Nanobody design against a Bacillota DUF2007 domain-containing protein

The target was a DUF2007 domain-containing protein from Bacillota.

Target sequence: MADQEWVELCQVTTEVEKGLIRSALEPYSIEVIFRSFLPSSVYPGLSPIKVFVPRKDLELARRVLAGNKGESGE

Starting nanobody, numbered sequentially along the chain: QVQLVESGGGLVQAGGSLKVSCAASGRTSSISIMAWFRQAPGKEREFVSGITRDGATLYADSVKGRFTISRDNTKNTVSLQMDSLKPEDTAVYYCAALVVNIGGSGGRNVKIYWGQGTQVTVSS

All structures and effects on binding described here were computed, and none were measured.

The first variant combined V100L, R108G and I112Y in CDR3, and predicted affinity stayed about level. L100 kept the valine's contact with target L65, and Y112 added a hydrogen bond to target E17. G108 gave up the arginine's contacts with the target strand at L9 to Q11, but also removed a positive charge from beside target R62. The pose shifted, and gains and losses may have cancelled. The starting sequence remained the working design.

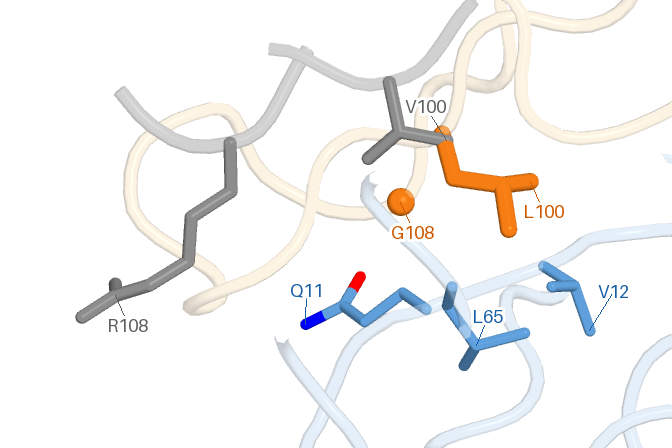
R108G and V100L near target Q11, V12 and L65, with the old binder laid onto the new pose (old side chains gray, new ones orange, target residues blue). Here and below, any dashes link polar atoms that lie close in one sampled model; the description keeps to bonds found in a majority of the models.

S32A, in CDR1, made little difference to predicted affinity and was not kept. The serine had touched target L65 and hydrogen-bonded to its backbone. Alanine kept the contact without the bond, and a backbone hydrogen bond between binder R108 and target Q11 also disappeared. The serine hydroxyl therefore seemed dispensable.

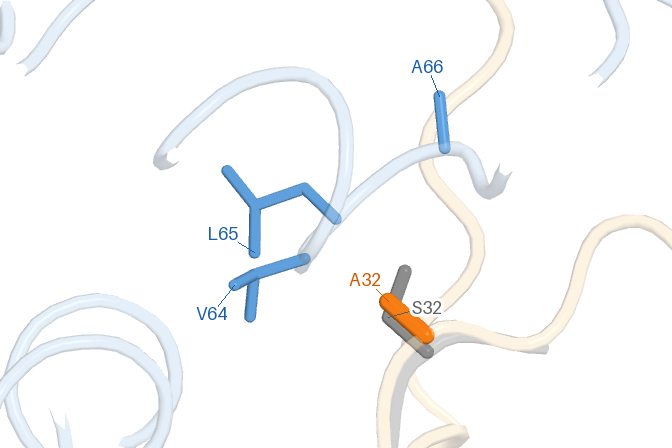
S32A beside target V64, L65 and A66.

With L58K in CDR2, predicted affinity fell sharply. The leucine had rested against S23 on a target helix, and the lysine variant could not be placed reliably on the target. That left no new contacts to explain the loss, and the edit was set aside.

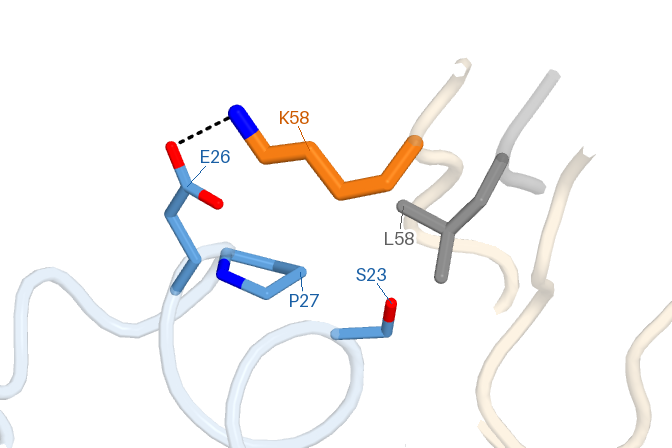
L58K with target S23, E26 and P27.

V100T, in CDR3, brought a large fall in predicted affinity. The valine had lain against target L65, and with threonine no dependable complex emerged. The two side chains are nearly the same shape, but threonine has a hydroxyl in place of a methyl group. Since leucine had been tolerated, the position probably needed a nonpolar side chain. V100 stayed.

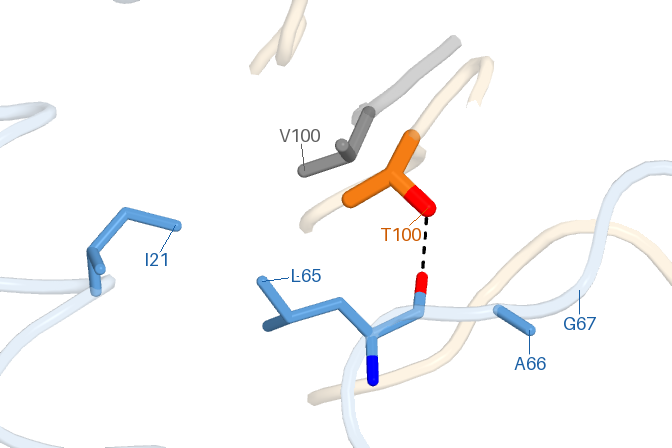
V100T among target I21, L65, A66 and G67.

Predicted affinity rose when N101F, G107I and I112H were made together in CDR3. Position 101 had no stable contact before or after. I107 reached target L9, C10 and L65, a largely hydrophobic patch where the glycine had made no lasting contact. The isoleucine at 112 had only leaned on target E17, whereas histidine lay against T14, V16 and E17 and hydrogen-bonded to E17, including through a backbone interaction.

The pose also shifted: binder S105 gained a backbone hydrogen bond to target R62, and binder D54 lost its bond to target Y28. Added nonpolar contact at 107 and polar pairing at 112 were both plausible contributors, though no edit could be credited alone. All three were carried into the working design.

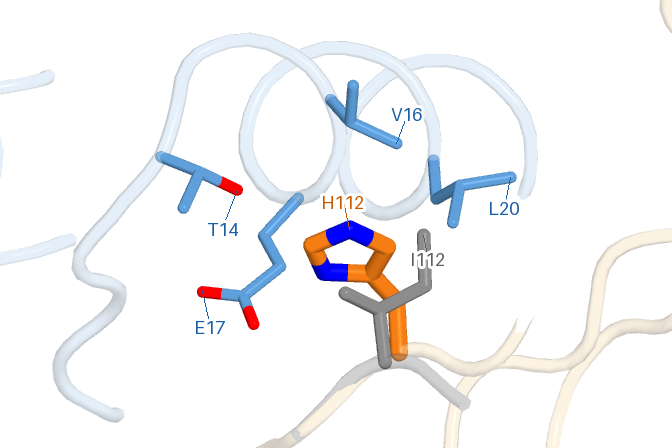
I112H next to target T14, V16, E17 and L20.

The next variant carried S32G, L98I and I107P, and its predicted affinity fell steeply. In the working design, S32 touched target L65, L98 sat against target E17, L20 and I21, and I107 covered target L9, C10 and L65. The variant had no reliable binding mode. Glycine removes a side chain, isoleucine moves a branch closer to the backbone, and proline restricts a loop's shape, so any of them could have been responsible. None was kept.

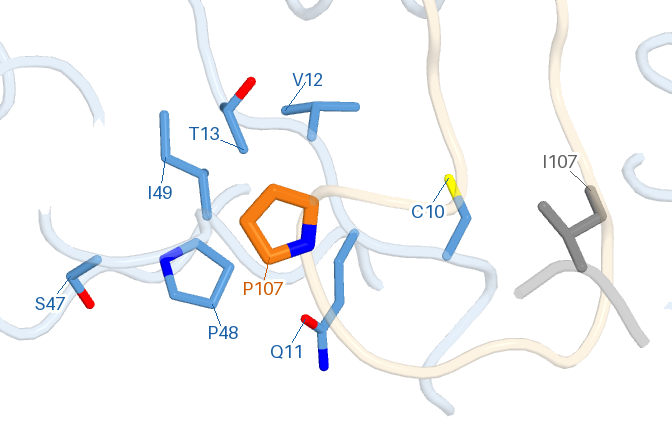
I107P with target C10, Q11, V12 and nearby residues, the variant laid onto the earlier design's pose.

S32L on its own caused a large fall in predicted affinity and was discarded. Where serine had fitted against target L65 and its backbone, leucine gave no convincing complex. Alanine had already shown that the hydrogen bond could be spared, so the likelier problem was too much bulk in a tight space.

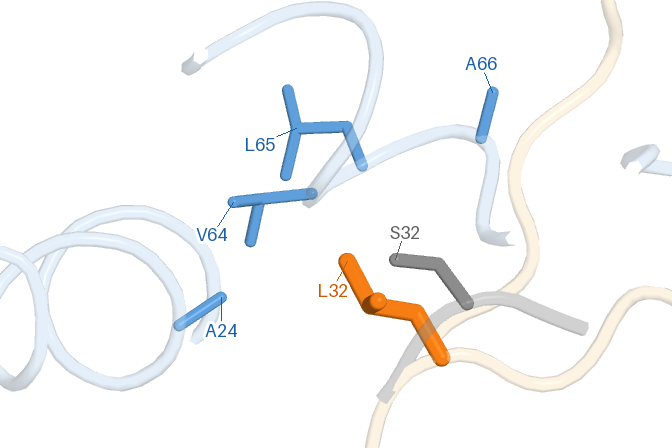
S32L near target A24, V64, L65 and A66.

Predicted affinity fell a long way with K111Y in CDR3. The lysine had only grazed target E17, and the tyrosine variant could not be positioned with confidence. So slight a contact did not explain the result, although the positive charge may have suited the acidic surroundings or helped shape the loop. K111 was retained.

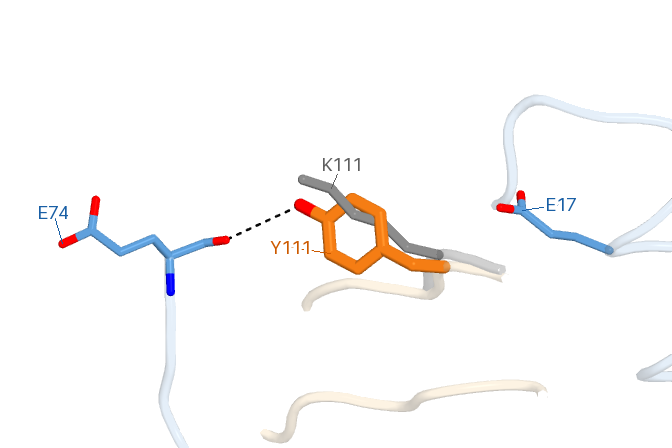
K111Y with target E17 and E74.

L58K was tried again, now alongside F101, I107 and H112, and predicted affinity rose. Lysine kept the leucine's contact with target S23 and extended to E26, forming a salt bridge, while binder L98 lost contact with target I21. A long, positively charged side chain suited this acidic spot on the helix. The same edit had fared very badly in the starting design, which suggested that it depended on the altered CDR3, perhaps through the shift in pose. K58 joined the working design.

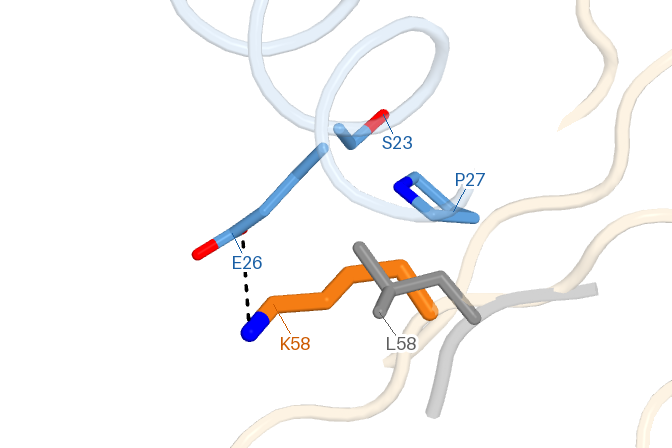
L58K alongside target S23, E26 and P27.

Combining T52D in CDR2 with V100E and V110F in CDR3 made predicted affinity fall sharply. T52 had rested on target A24, while aspartate only skimmed Y28 and V64. E100 traded the valine's contacts with target L65 and A66 for a hydrogen bond to the backbone of G67. F110 left target V12 and E17 for C10 and L65, with a backbone hydrogen bond to Q11.

The pose moved, and binder I33 lost target L20. Putting charges where uncharged side chains had met hydrophobic surface was a likely cost, consistent with V100T, but the edits could not be separated. The working design was unchanged.

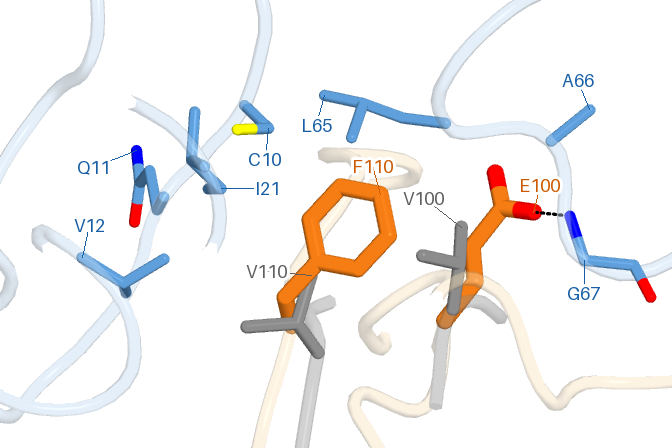
V110F and V100E with target C10, Q11, V12, L65, A66 and G67.

A variant with D54S in CDR2 and G106L and I107T in CDR3 showed a large fall in predicted affinity. Position 54 remained at the fringe of target Y28, and L106 lost the glycine's faint contact with target R62. T107 touched target Q11 in place of L9, C10 and L65. Binder R108 regained its backbone bond to target Q11 but again sat near the like charge of R62, and binder S105 lost its bond to that residue. Loss of the isoleucine's hydrophobic contacts was one plausible cause. The variant was dropped.

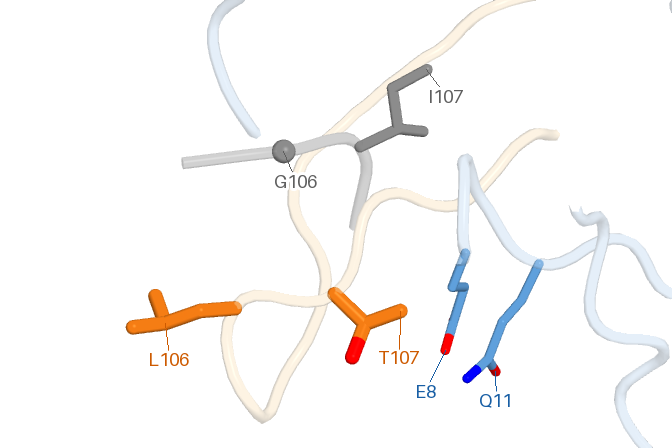
I107T and G106L with target E8 and Q11, the old binder laid onto the new pose.

S32F, K58T and V110K were tested together, and predicted affinity fell heavily. No trustworthy complex was obtained, leaving only the old contacts as a guide. Phenylalanine added bulk beside target L65, threonine could not replace the salt bridge to target E26, and lysine put a charge where valine had met target V12 and E17. Each was a possible liability, and none was adopted.

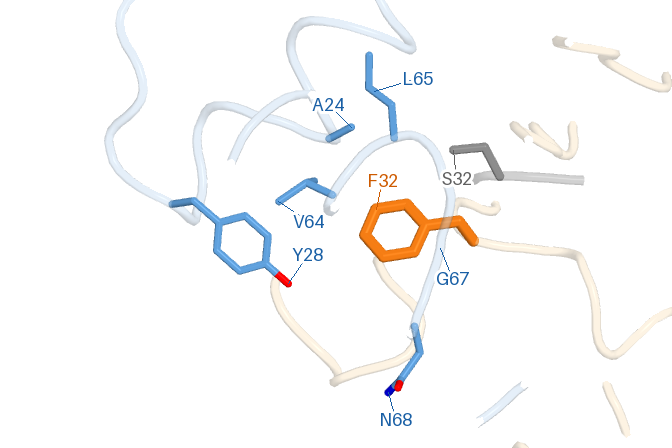
S32F among target A24, Y28, V64 and L65.

With I33F in CDR1, predicted affinity rose. Isoleucine had contacted target L20, A24 and L65. Phenylalanine kept L20 and A24 and exchanged L65 for S23, so its contacts all lay along one helix. The broad ring probably covered that face better, with the small A24 leaving it room. Nearby, binder T52 gained contact and a hydrogen bond with target Y28, and binder L98 regained target I21 while losing E17. F33 was carried forward.

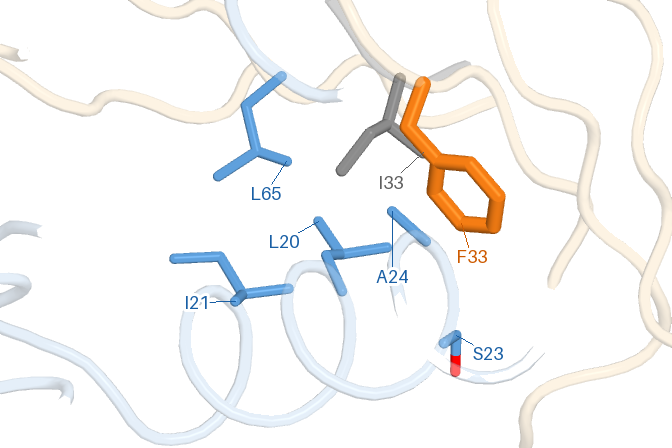
I33F with target L20, I21, S23, A24 and L65.

Predicted affinity fell markedly for the combination of S30R in CDR1 with F101K and I107F in CDR3. R30 reached target E71, where serine had made no stable contact. However, K101 lost the contact that F101 had by then formed with target E74, and F107 lost its hold on target L9, C10 and L65. Hydrogen bonds from binder R53 to target A66 and from the binder H112 backbone contact with target E17 also went. The aromatic ring may have fitted the isoleucine's site poorly, though it was not tested alone. The edits were not kept.

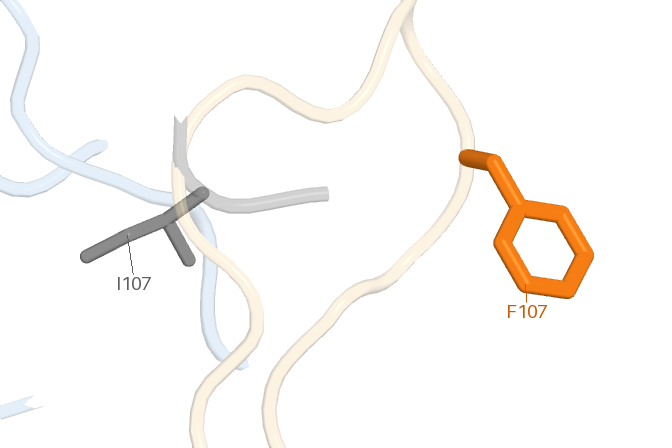
I107F, with the old binder laid onto the new pose and no target residue close enough to be drawn.

A56G in CDR2, with S105L and Y113F in CDR3, left predicted affinity essentially unchanged. Glycine exchanged the alanine's contacts with target P27 and Y28 for a backbone hydrogen bond to Y28, possibly an even trade. Position 105 still only brushed target R62, and 113 had no lasting contact with either side chain. The working design stayed as it was.

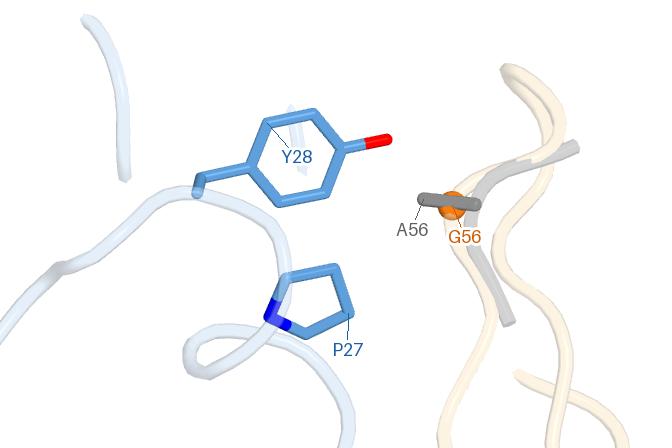
A56G beside target P27 and Y28.

Predicted affinity held steady with I102V in CDR3. The shorter side chain kept target G70 but no longer reached E71. That contact with the target's C-terminal tail apparently contributed little, and I102 was left in place.

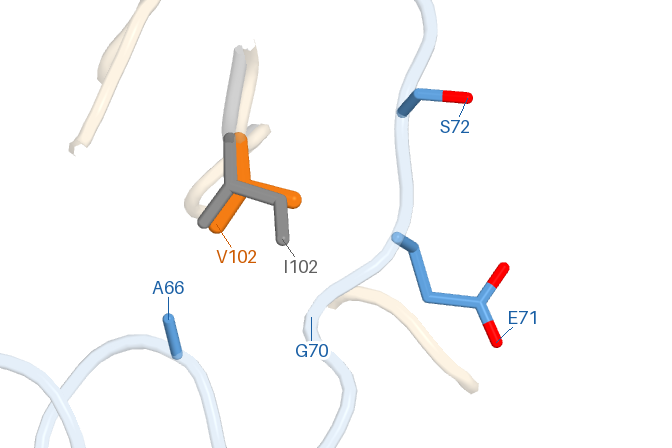
I102V with target A66, G70, E71 and S72.

S105G, also in CDR3, had no appreciable effect on predicted affinity and was not adopted. Serine and glycine were both at the very edge of contact with target R62. Together with the earlier leucine, this suggested that the side chain mattered little.

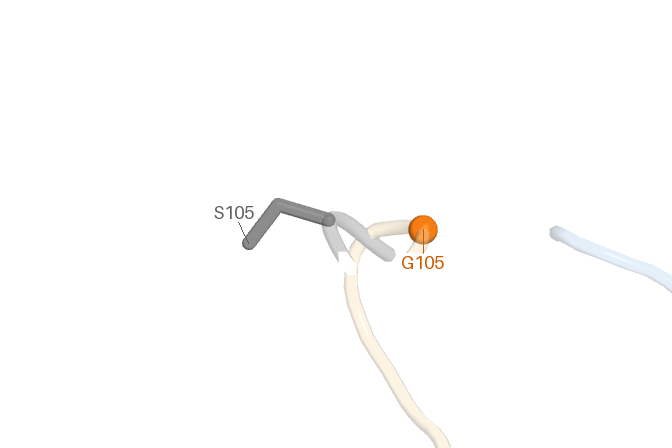
S105G, with no target residue close enough to be drawn.

For S30G in CDR1, predicted affinity was about the same. Neither residue made a stable target contact. Binder R53 lost its hydrogen bond to the backbone of target A66 and binder L98 lost target I21, with no evident net cost. S30 was retained.

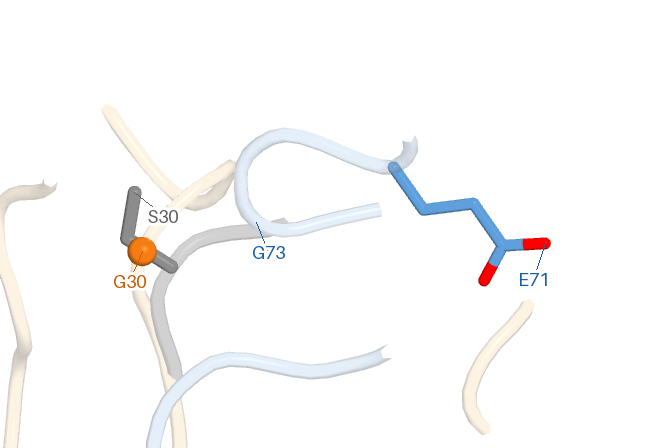
S30G with target E71 and G73.

The best design overall carried I33F, L58K, N101F, G107I and I112H. Its predicted affinity was far above that of the starting nanobody, and its interface was modelled with confidence.

Final sequence: QVQLVESGGGLVQAGGSLKVSCAASGRTSSISFMAWFRQAPGKEREFVSGITRDGATKYADSVKGRFTISRDNTKNTVSLQMDSLKPEDTAVYYCAALVVFIGGSGIRNVKHYWGQGTQVTVSS

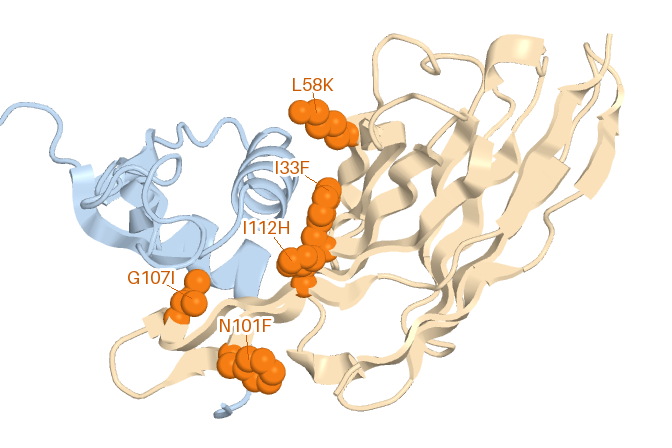
The whole final complex, with the target in pale blue, the binder in pale orange and the side chains that differ from the start as orange spheres.

Overall, the predictions favored a binder that covered the target's hydrophobic surface and placed polar partners at its edges. Binder F33, L98, F37, F47 and W114 lay along the target helix from V16 to A24, and an aromatic ring at 33 did better than isoleucine. Target L65 was met by a small residue at binder position 32, a nonpolar one at 100 and isoleucine at 107, which joined binder V110 against the target strand from L9 to V12. At the edges, binder H112 hydrogen-bonded to target E17, T52 to Y28, and K58 formed a salt bridge with E26. The benefit of K58 appeared only after CDR3 had changed, and I107 and H112 were only ever introduced together with F101.

The predictions argued against bulk at binder position 32, a polar side chain at 100 and tyrosine in place of K111. Every variant that replaced I107 or V110 also did much worse, although each carried other edits. Binder positions 30, 56, 102, 105 and 113 accepted certain substitutions, but without any predicted gain.